Researcher: The target is a DUF2147 domain-containing protein from Alphaproteobacteria, and the binder is an 82-residue miniprotein.

Target: MTRFLSWAAALGLAALTAAPALAASASPVGSWEVTTGEARYKITACGDNGELCAKLIWLRDDQRTEQNLAVLNKYVVRGAEQTTANEWQGNVLFDGKAYEGRMTLKSTNYMTLKGCSGILCQTYQLTRI

Starting binder: DLPLKVEEGGMSREFDEEKLEGFLEKVSKFKSREEVKEFFKELTEKSIEDFSKFPGAKKSAKLIKELLENLKEYVLREQFGN

In silico complex, binder last:
């Protein structure tokens, strides 16, 4: 009777080999949509040290204002540098104004994009598409 | 007492806490309610303009107004009382 419990414990150790593969799959690279459905972004590697760029690639019809169209198909984050295992920081220069940008990968399919100017920050929540 | 974050749907607005202390020290030097109110009026207008360049500008403007109105009321209360 007690010998079956020992065997089951040994088989449980085989599950430990799967954990490294899950960590290796986490990357912001790819296409993303804000959870409100208003906009989509494409994130690419754009430097030699894991830097990331983000481009606005699509706007929902009600978001196609003159101001937003001026940014469509342009980078909103350029050369964000990795600061932690799941966080990248960079600057966005748009129309002569610098914004502090931050991308944070919360899970394989969920991230936040944060932009700051002065004492105010704005955070978008995004899901992978 | 001072909400540091407001949110609606998939968007949030928050203070940059690293910069907030220096900001509060700067505004503490105003001598009247009117100076504080005018400063926050101009700050709100500029902040809305700065963030109007990104998707969700209407929701963004609403949240900026809410967050900065809370901060203004906090400053007025702390410096001039009830």
């Amino acid at each position: 009777m007690t010998r079956f419990l020992s065997w089951a414990a040994a088989l449980g150790l085989a599950a430990l080999t799967a954990a490294p593969a899950l960590a290796a799959s986490a990357s912001p690279v790819g296409s993303w949509e804000v959870t409100t459905g208003e906009a989509r972004y494409k994130i690419t590697a754009c430097g030699d040290n894991g830097e990331l760029c983000a481009k606005l690639i699509w706007l929902r019809d009600d978001q196609r204002t003159e101001q937003n169209l001026a940014v469509l198909n342009k980078y909103v984050v350029r050369g964000a540098e990795q600061t932690t295992a799941n966080e990248w920081q960079g600057n966005v220069l748009f129309d002569g104004k610098a914004y502090e940008g931050r991308m944070t990968l919360k899970s394989t399919n969920y991230m936040t994009l944060k932009g700051c100017s002065g004492i105010l920050c704005q955070t978008y929540q995004l899901t992978r598409i | 007492d001072l909400p540091l974050k407001v949110e609606e749907g998939g968007m949030s607005r928050e203070f940059d806490e690293e910069k907030l202390e220096g900001f509060l020290e700067k505004v503490s030097k105003f001598k009247s309610r009117e100076e504080v109110k005018e400063f926050f009026k101009e700050l709100t207008e500029k902040s809305i303009e700065d963030f109007s360049k990104f998707p969700g500008a209407k929701k963004s403007a609403k949240l900026i107004k809410e967050l900065l109105e809370n901060l203004k009321e906090y400053v007025l209360r702390e410096q001039f009382g009830n």

What does the site look like?

Modeller: A binder strand pairs with the target's backbone along I119 to Q125, while binder helices cover target L120. A binder loop lies near target F94, Y99 and Y124. All structures and outcomes here are computed, not measured, and may be mistaken.

Researcher: Binder F23 touches target I119, and F51 touches target S117, L120 and Q122. Do F23V and F51L together weaken or strengthen the grip?

Modeller: They are predicted to weaken it. V23 still reaches I119, but L51 loses Q122. Smaller side chains may fill the interface less well, though neither edit is tested alone.

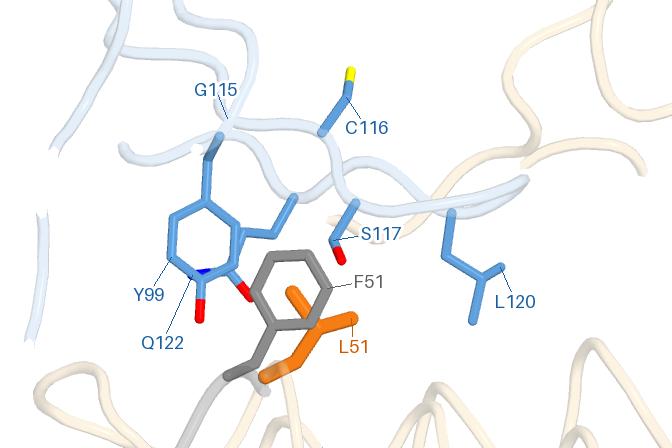
F51L near target S117, L120 and Q122, with the old side chain gray, the new one orange and target residues blue. Each close-up shows one of several predicted models, with close polar atoms joined by dashes; the text counts only contacts that most of the models share.

Researcher: A57 grazes target Q63, and K59 grazes target T36 and E38. Do A57M and K59E damage the interface?

Modeller: Yes, predicted binding suffers. M57 meets target Q122 and Y124, but binder M11 loses Q122, and E59 finds no lasting partner. Crowding or an acid near E38 could be responsible.

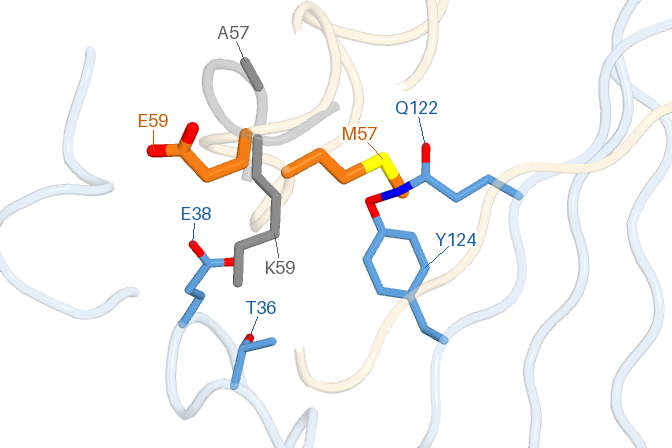
A57M and K59E with target T36, E38, Q122 and Y124.

Researcher: F54 rests against target Y99. Is binding diminished in the F54M mutant?

Modeller: No, it is predicted to be enhanced, making this the baseline. M54 touches target F94 and Y124 as well as Y99. A flexible chain probably fits among these rings better than a rigid ring does.

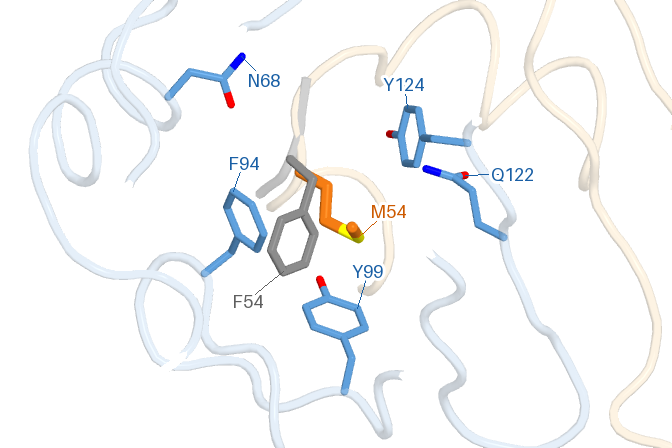
F54M with target F94, Y99 and Y124.

Researcher: G56 makes a backbone hydrogen bond to target Q63. What does G56H do to the grip?

Modeller: The modelled grip weakens. H56 reaches target E38 and Y124, but the Q63 bond goes, and binder P55 leaves target A39 and L59. The loop may need glycine's small size.

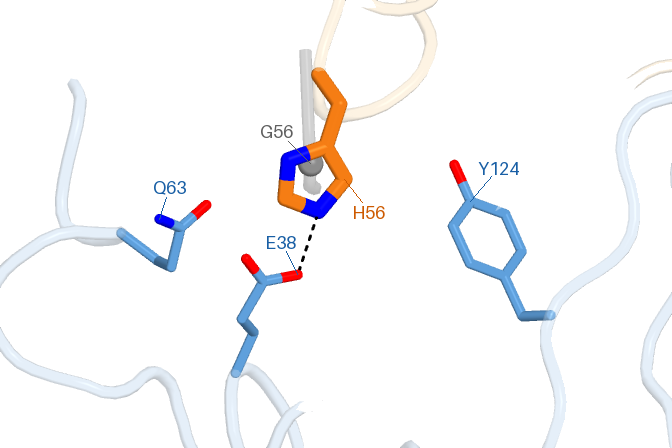
G56H with target E38, Q63 and Y124.

Researcher: P55 nestles against target A39, L59 and F94, and its backbone bonds to target Y124. Does P55E harm the interface?

Modeller: Yes, binding is expected to suffer. E55 bonds through its backbone to target Q122 and Y124, but gives up the nonpolar contacts and sits near target E38, which probably repels it.

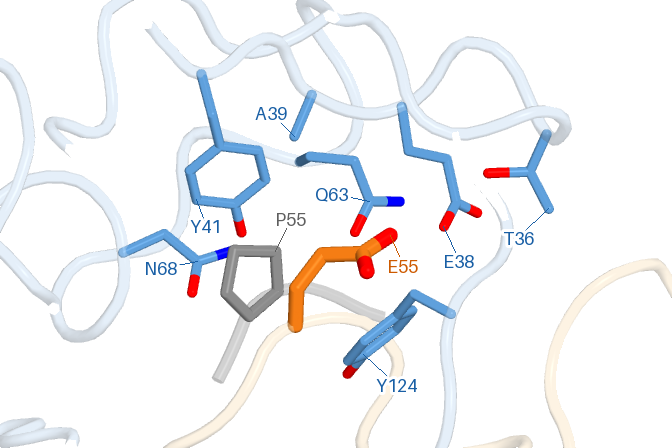
P55E with target E38, A39 and Y124.

Researcher: D50 lies against target K97, with a backbone bond to target Y99. Does D50N diminish binding?

Modeller: No, predicted binding is about the same. N50 keeps both contacts and hydrogen-bonds to target K97 and S117, so the charge seems dispensable. The baseline keeps D50.

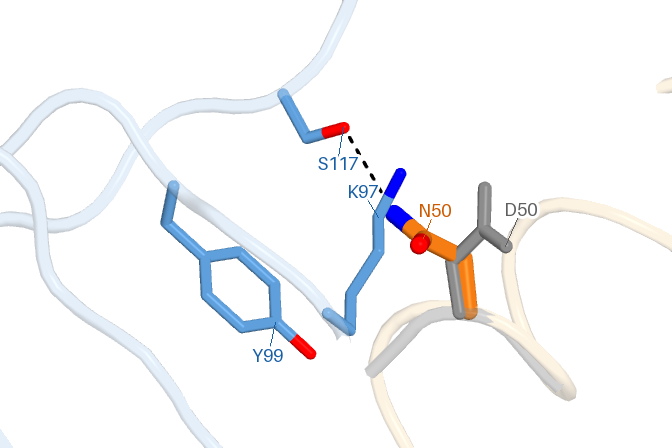
D50N with target K97, Y99 and S117.

Researcher: S47, in the binder's second helix, only brushes target L120. Does S47P loosen or tighten the grip?

Modeller: It loosens it greatly in the prediction. P47 gains contact with L120, but binder M11, E14 and D50 each lose a contact. Proline lacks the amide hydrogen that helices use, so it may distort this one.

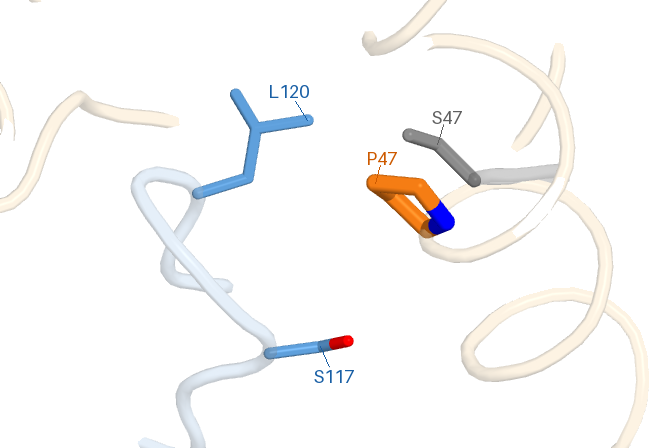
S47P with target S117 and L120.

Researcher: R13, on the pairing strand, touches and hydrogen-bonds to target Q122. Does R13N damage the interface?

Modeller: No, it is predicted to benefit binding and joins the baseline. N13 keeps Q122 and adds a bond to the backbone of target C121. A short amide may suit this closely paired spot.

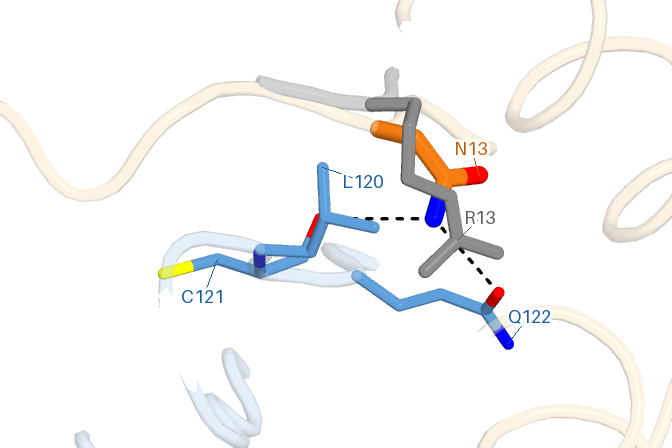
R13N with target C121 and Q122.

Researcher: M11 covers target Q122 and Y124, while P55 meets target L59, F94 and Y124. Is binding diminished with M11N and P55N?

Modeller: Yes, sharply, by prediction. N11 has no stable contact, and binder G10 unpairs from target Q125. N55 hydrogen-bonds to Q122 and Y124 but leaves L59 and F94. Lost nonpolar contact at either position could explain it.

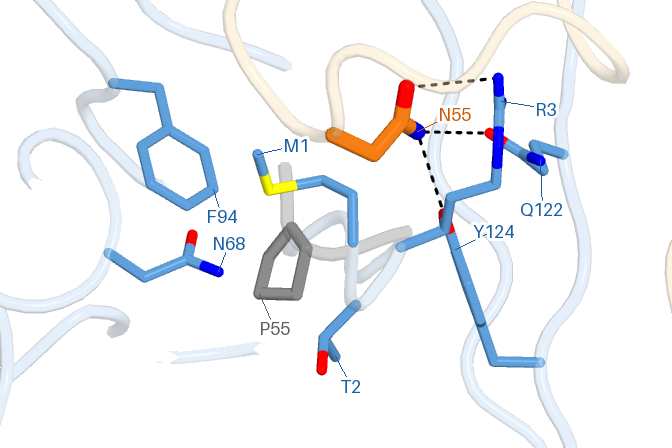
P55N with target F94, Q122 and Y124.

Researcher: K19, in the first helix, forms a salt bridge with target E100. Does K19P weaken or strengthen the grip?

Modeller: It weakens the computed grip. P19 touches target I119 instead. The lost bridge may matter, or proline may again strain a helix.

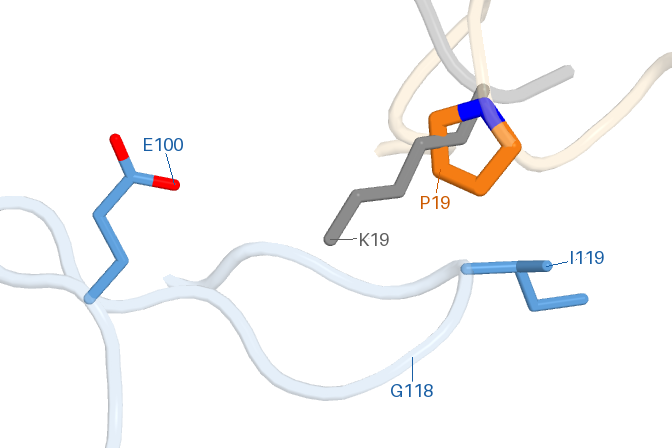
K19P with target E100 and I119.

Researcher: D16 touches target I119 and C121, close to the like-charged target E100. K53 touches target D95 and K97. Do D16H and K53R hurt the interface?

Modeller: No, predicted binding benefits, and both enter the baseline. H16 hydrogen-bonds to E100 and adds target C116, keeping its backbone bond to I119. R53 lies against target F94 and K97 and bonds to the D95 backbone. Relieving repulsion plausibly helps, but the credit cannot be divided.

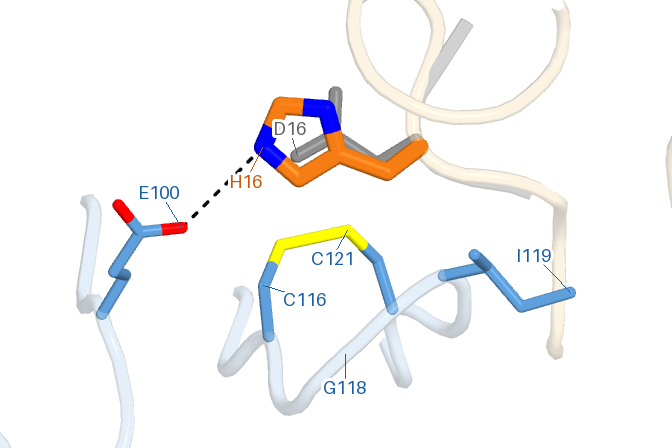
D16H with target E100, C116, I119 and C121.

Researcher: E14 has a salt bridge to target K114 and pairs with the backbone of target C121. Is binding diminished by E14R?

Modeller: No, it is predicted to be essentially undiminished. R14 loses the bridge but keeps the pairing, suggesting the bridge contributes little. E14 stays.

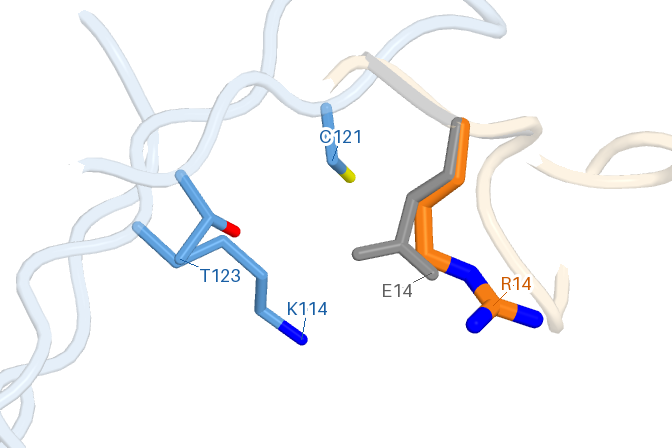
E14R with target K114 and C121.

Researcher: H16 bonds to target E100, and G56 to target Q63. How do H16F and G56V affect the grip?

Modeller: The predicted grip is far weaker. F16 keeps its neighbours but cannot hydrogen-bond to E100. V56 swaps Q63 for target N68 and touches target E38. The loop may again resent a side chain, though both edits could contribute.

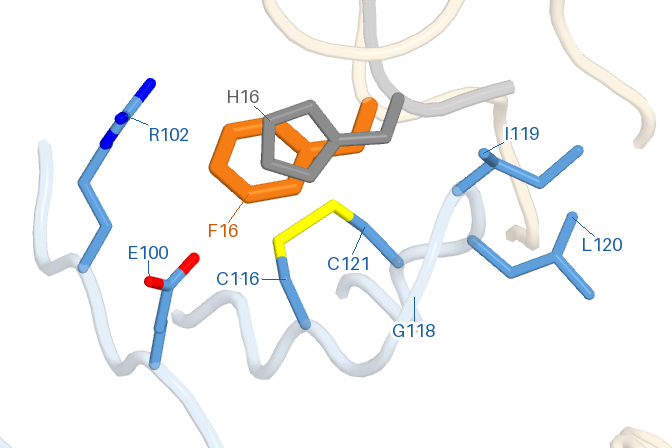
H16F with target E100, C116, I119 and C121.

Researcher: Back to E14 and its target partners K114 and C121. Does E14Y damage the interface?

Modeller: Yes, modelled binding suffers badly. Y14 still pairs with C121, but the binder shifts, and its G10 and M11 lose their contacts. Arginine also forfeits the salt bridge, so the bulky ring is the likelier cause.

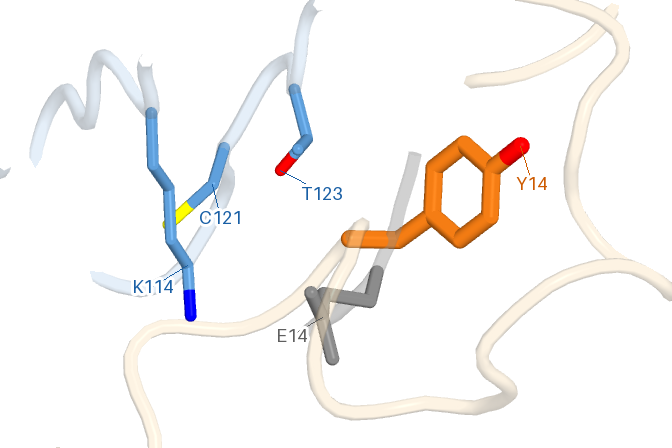
E14Y with target K114, C121 and T123.

Researcher: F23 leans on target I119. Does F23M diminish binding?

Modeller: No, expected binding is about level. M23 makes the same contact, so a ring appears unnecessary. The baseline keeps F23.

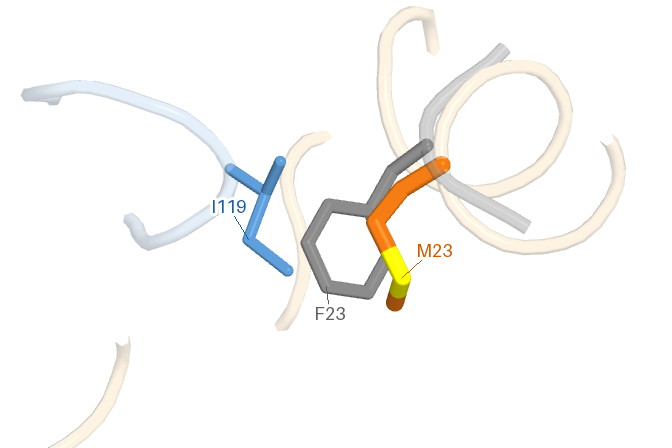
F23M with target I119.

Researcher: H16 touches target C116, I119 and C121 besides bonding to E100. Does H16K weaken or strengthen the grip?

Modeller: Neither, the predicted grip hardly changes. K16 loses C116 but forms a salt bridge with E100. Either residue seems to satisfy that acid, and H16 stays.

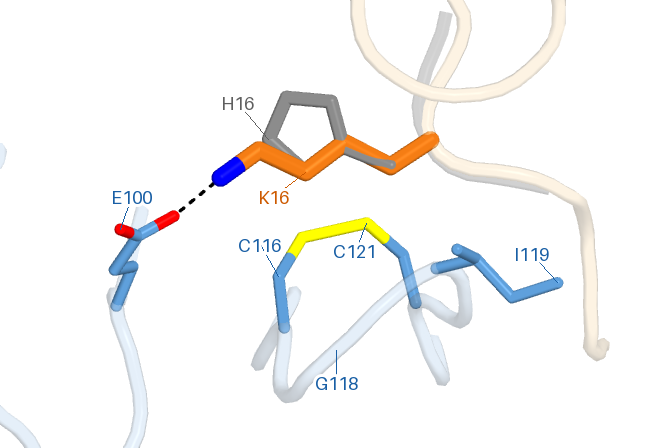
H16K with target E100, C116, I119 and C121.

Researcher: F15 sits against target I119 and L120. Does F15Q harm the interface?

Modeller: Yes, predicted binding suffers greatly. The binder shifts, Q15 bonds to target R102 instead, and binder G10 and M11 lose their hold. Covering that hydrophobic pair probably anchors the strand.

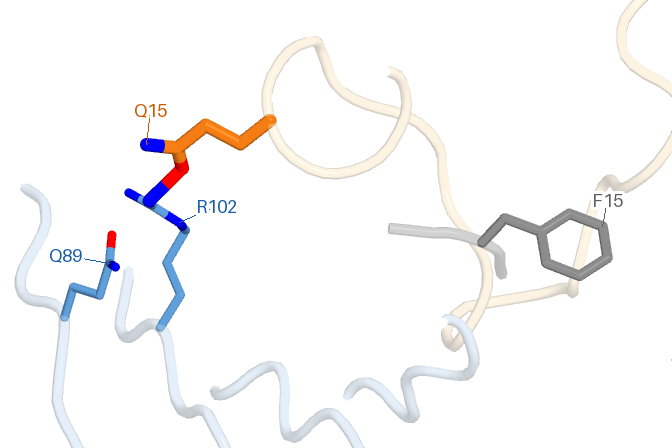
F15Q with target Q89 and R102, the old binder laid onto the new pose.

Researcher: Which design comes out best overall?

Modeller: The one carrying R13N, D16H, K53R and F54M. It is predicted to bind far better than the start, with a confidently modelled interface.

Final binder: DLPLKVEEGGMSNEFHEEKLEGFLEKVSKFKSREEVKEFFKELTEKSIEDFSRMPGAKKSAKLIKELLENLKEYVLREQFGN

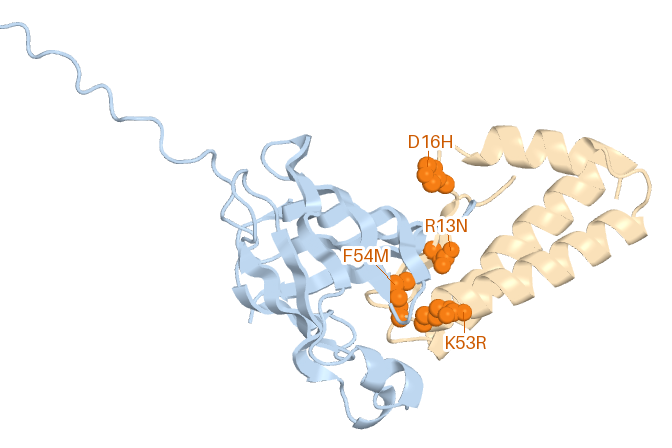
The final complex, with the target pale blue, the binder pale orange and side chains that differ from the start as orange spheres.

Researcher: What does this target want from a binder?

Modeller: The predictions favor backbone pairing through binder positions 10, 12, 14 and 16, with hydrophobic cover for target I119 and L120 from F15, F51 and their neighbours. They favor a short amide at 13 and histidine or lysine at 16, facing target E100. In the loop they favor flexible, nonpolar M54 among the target's aromatics, followed by P55 and G56. M11 and R53 belong to the best design, though neither is tested alone. Asparagine at 50, arginine at 14 and methionine at 23 appear tolerated. They disfavor prolines at helical positions 19 and 47, tyrosine at 14, polar replacements at 15 or 55, and added bulk at 56.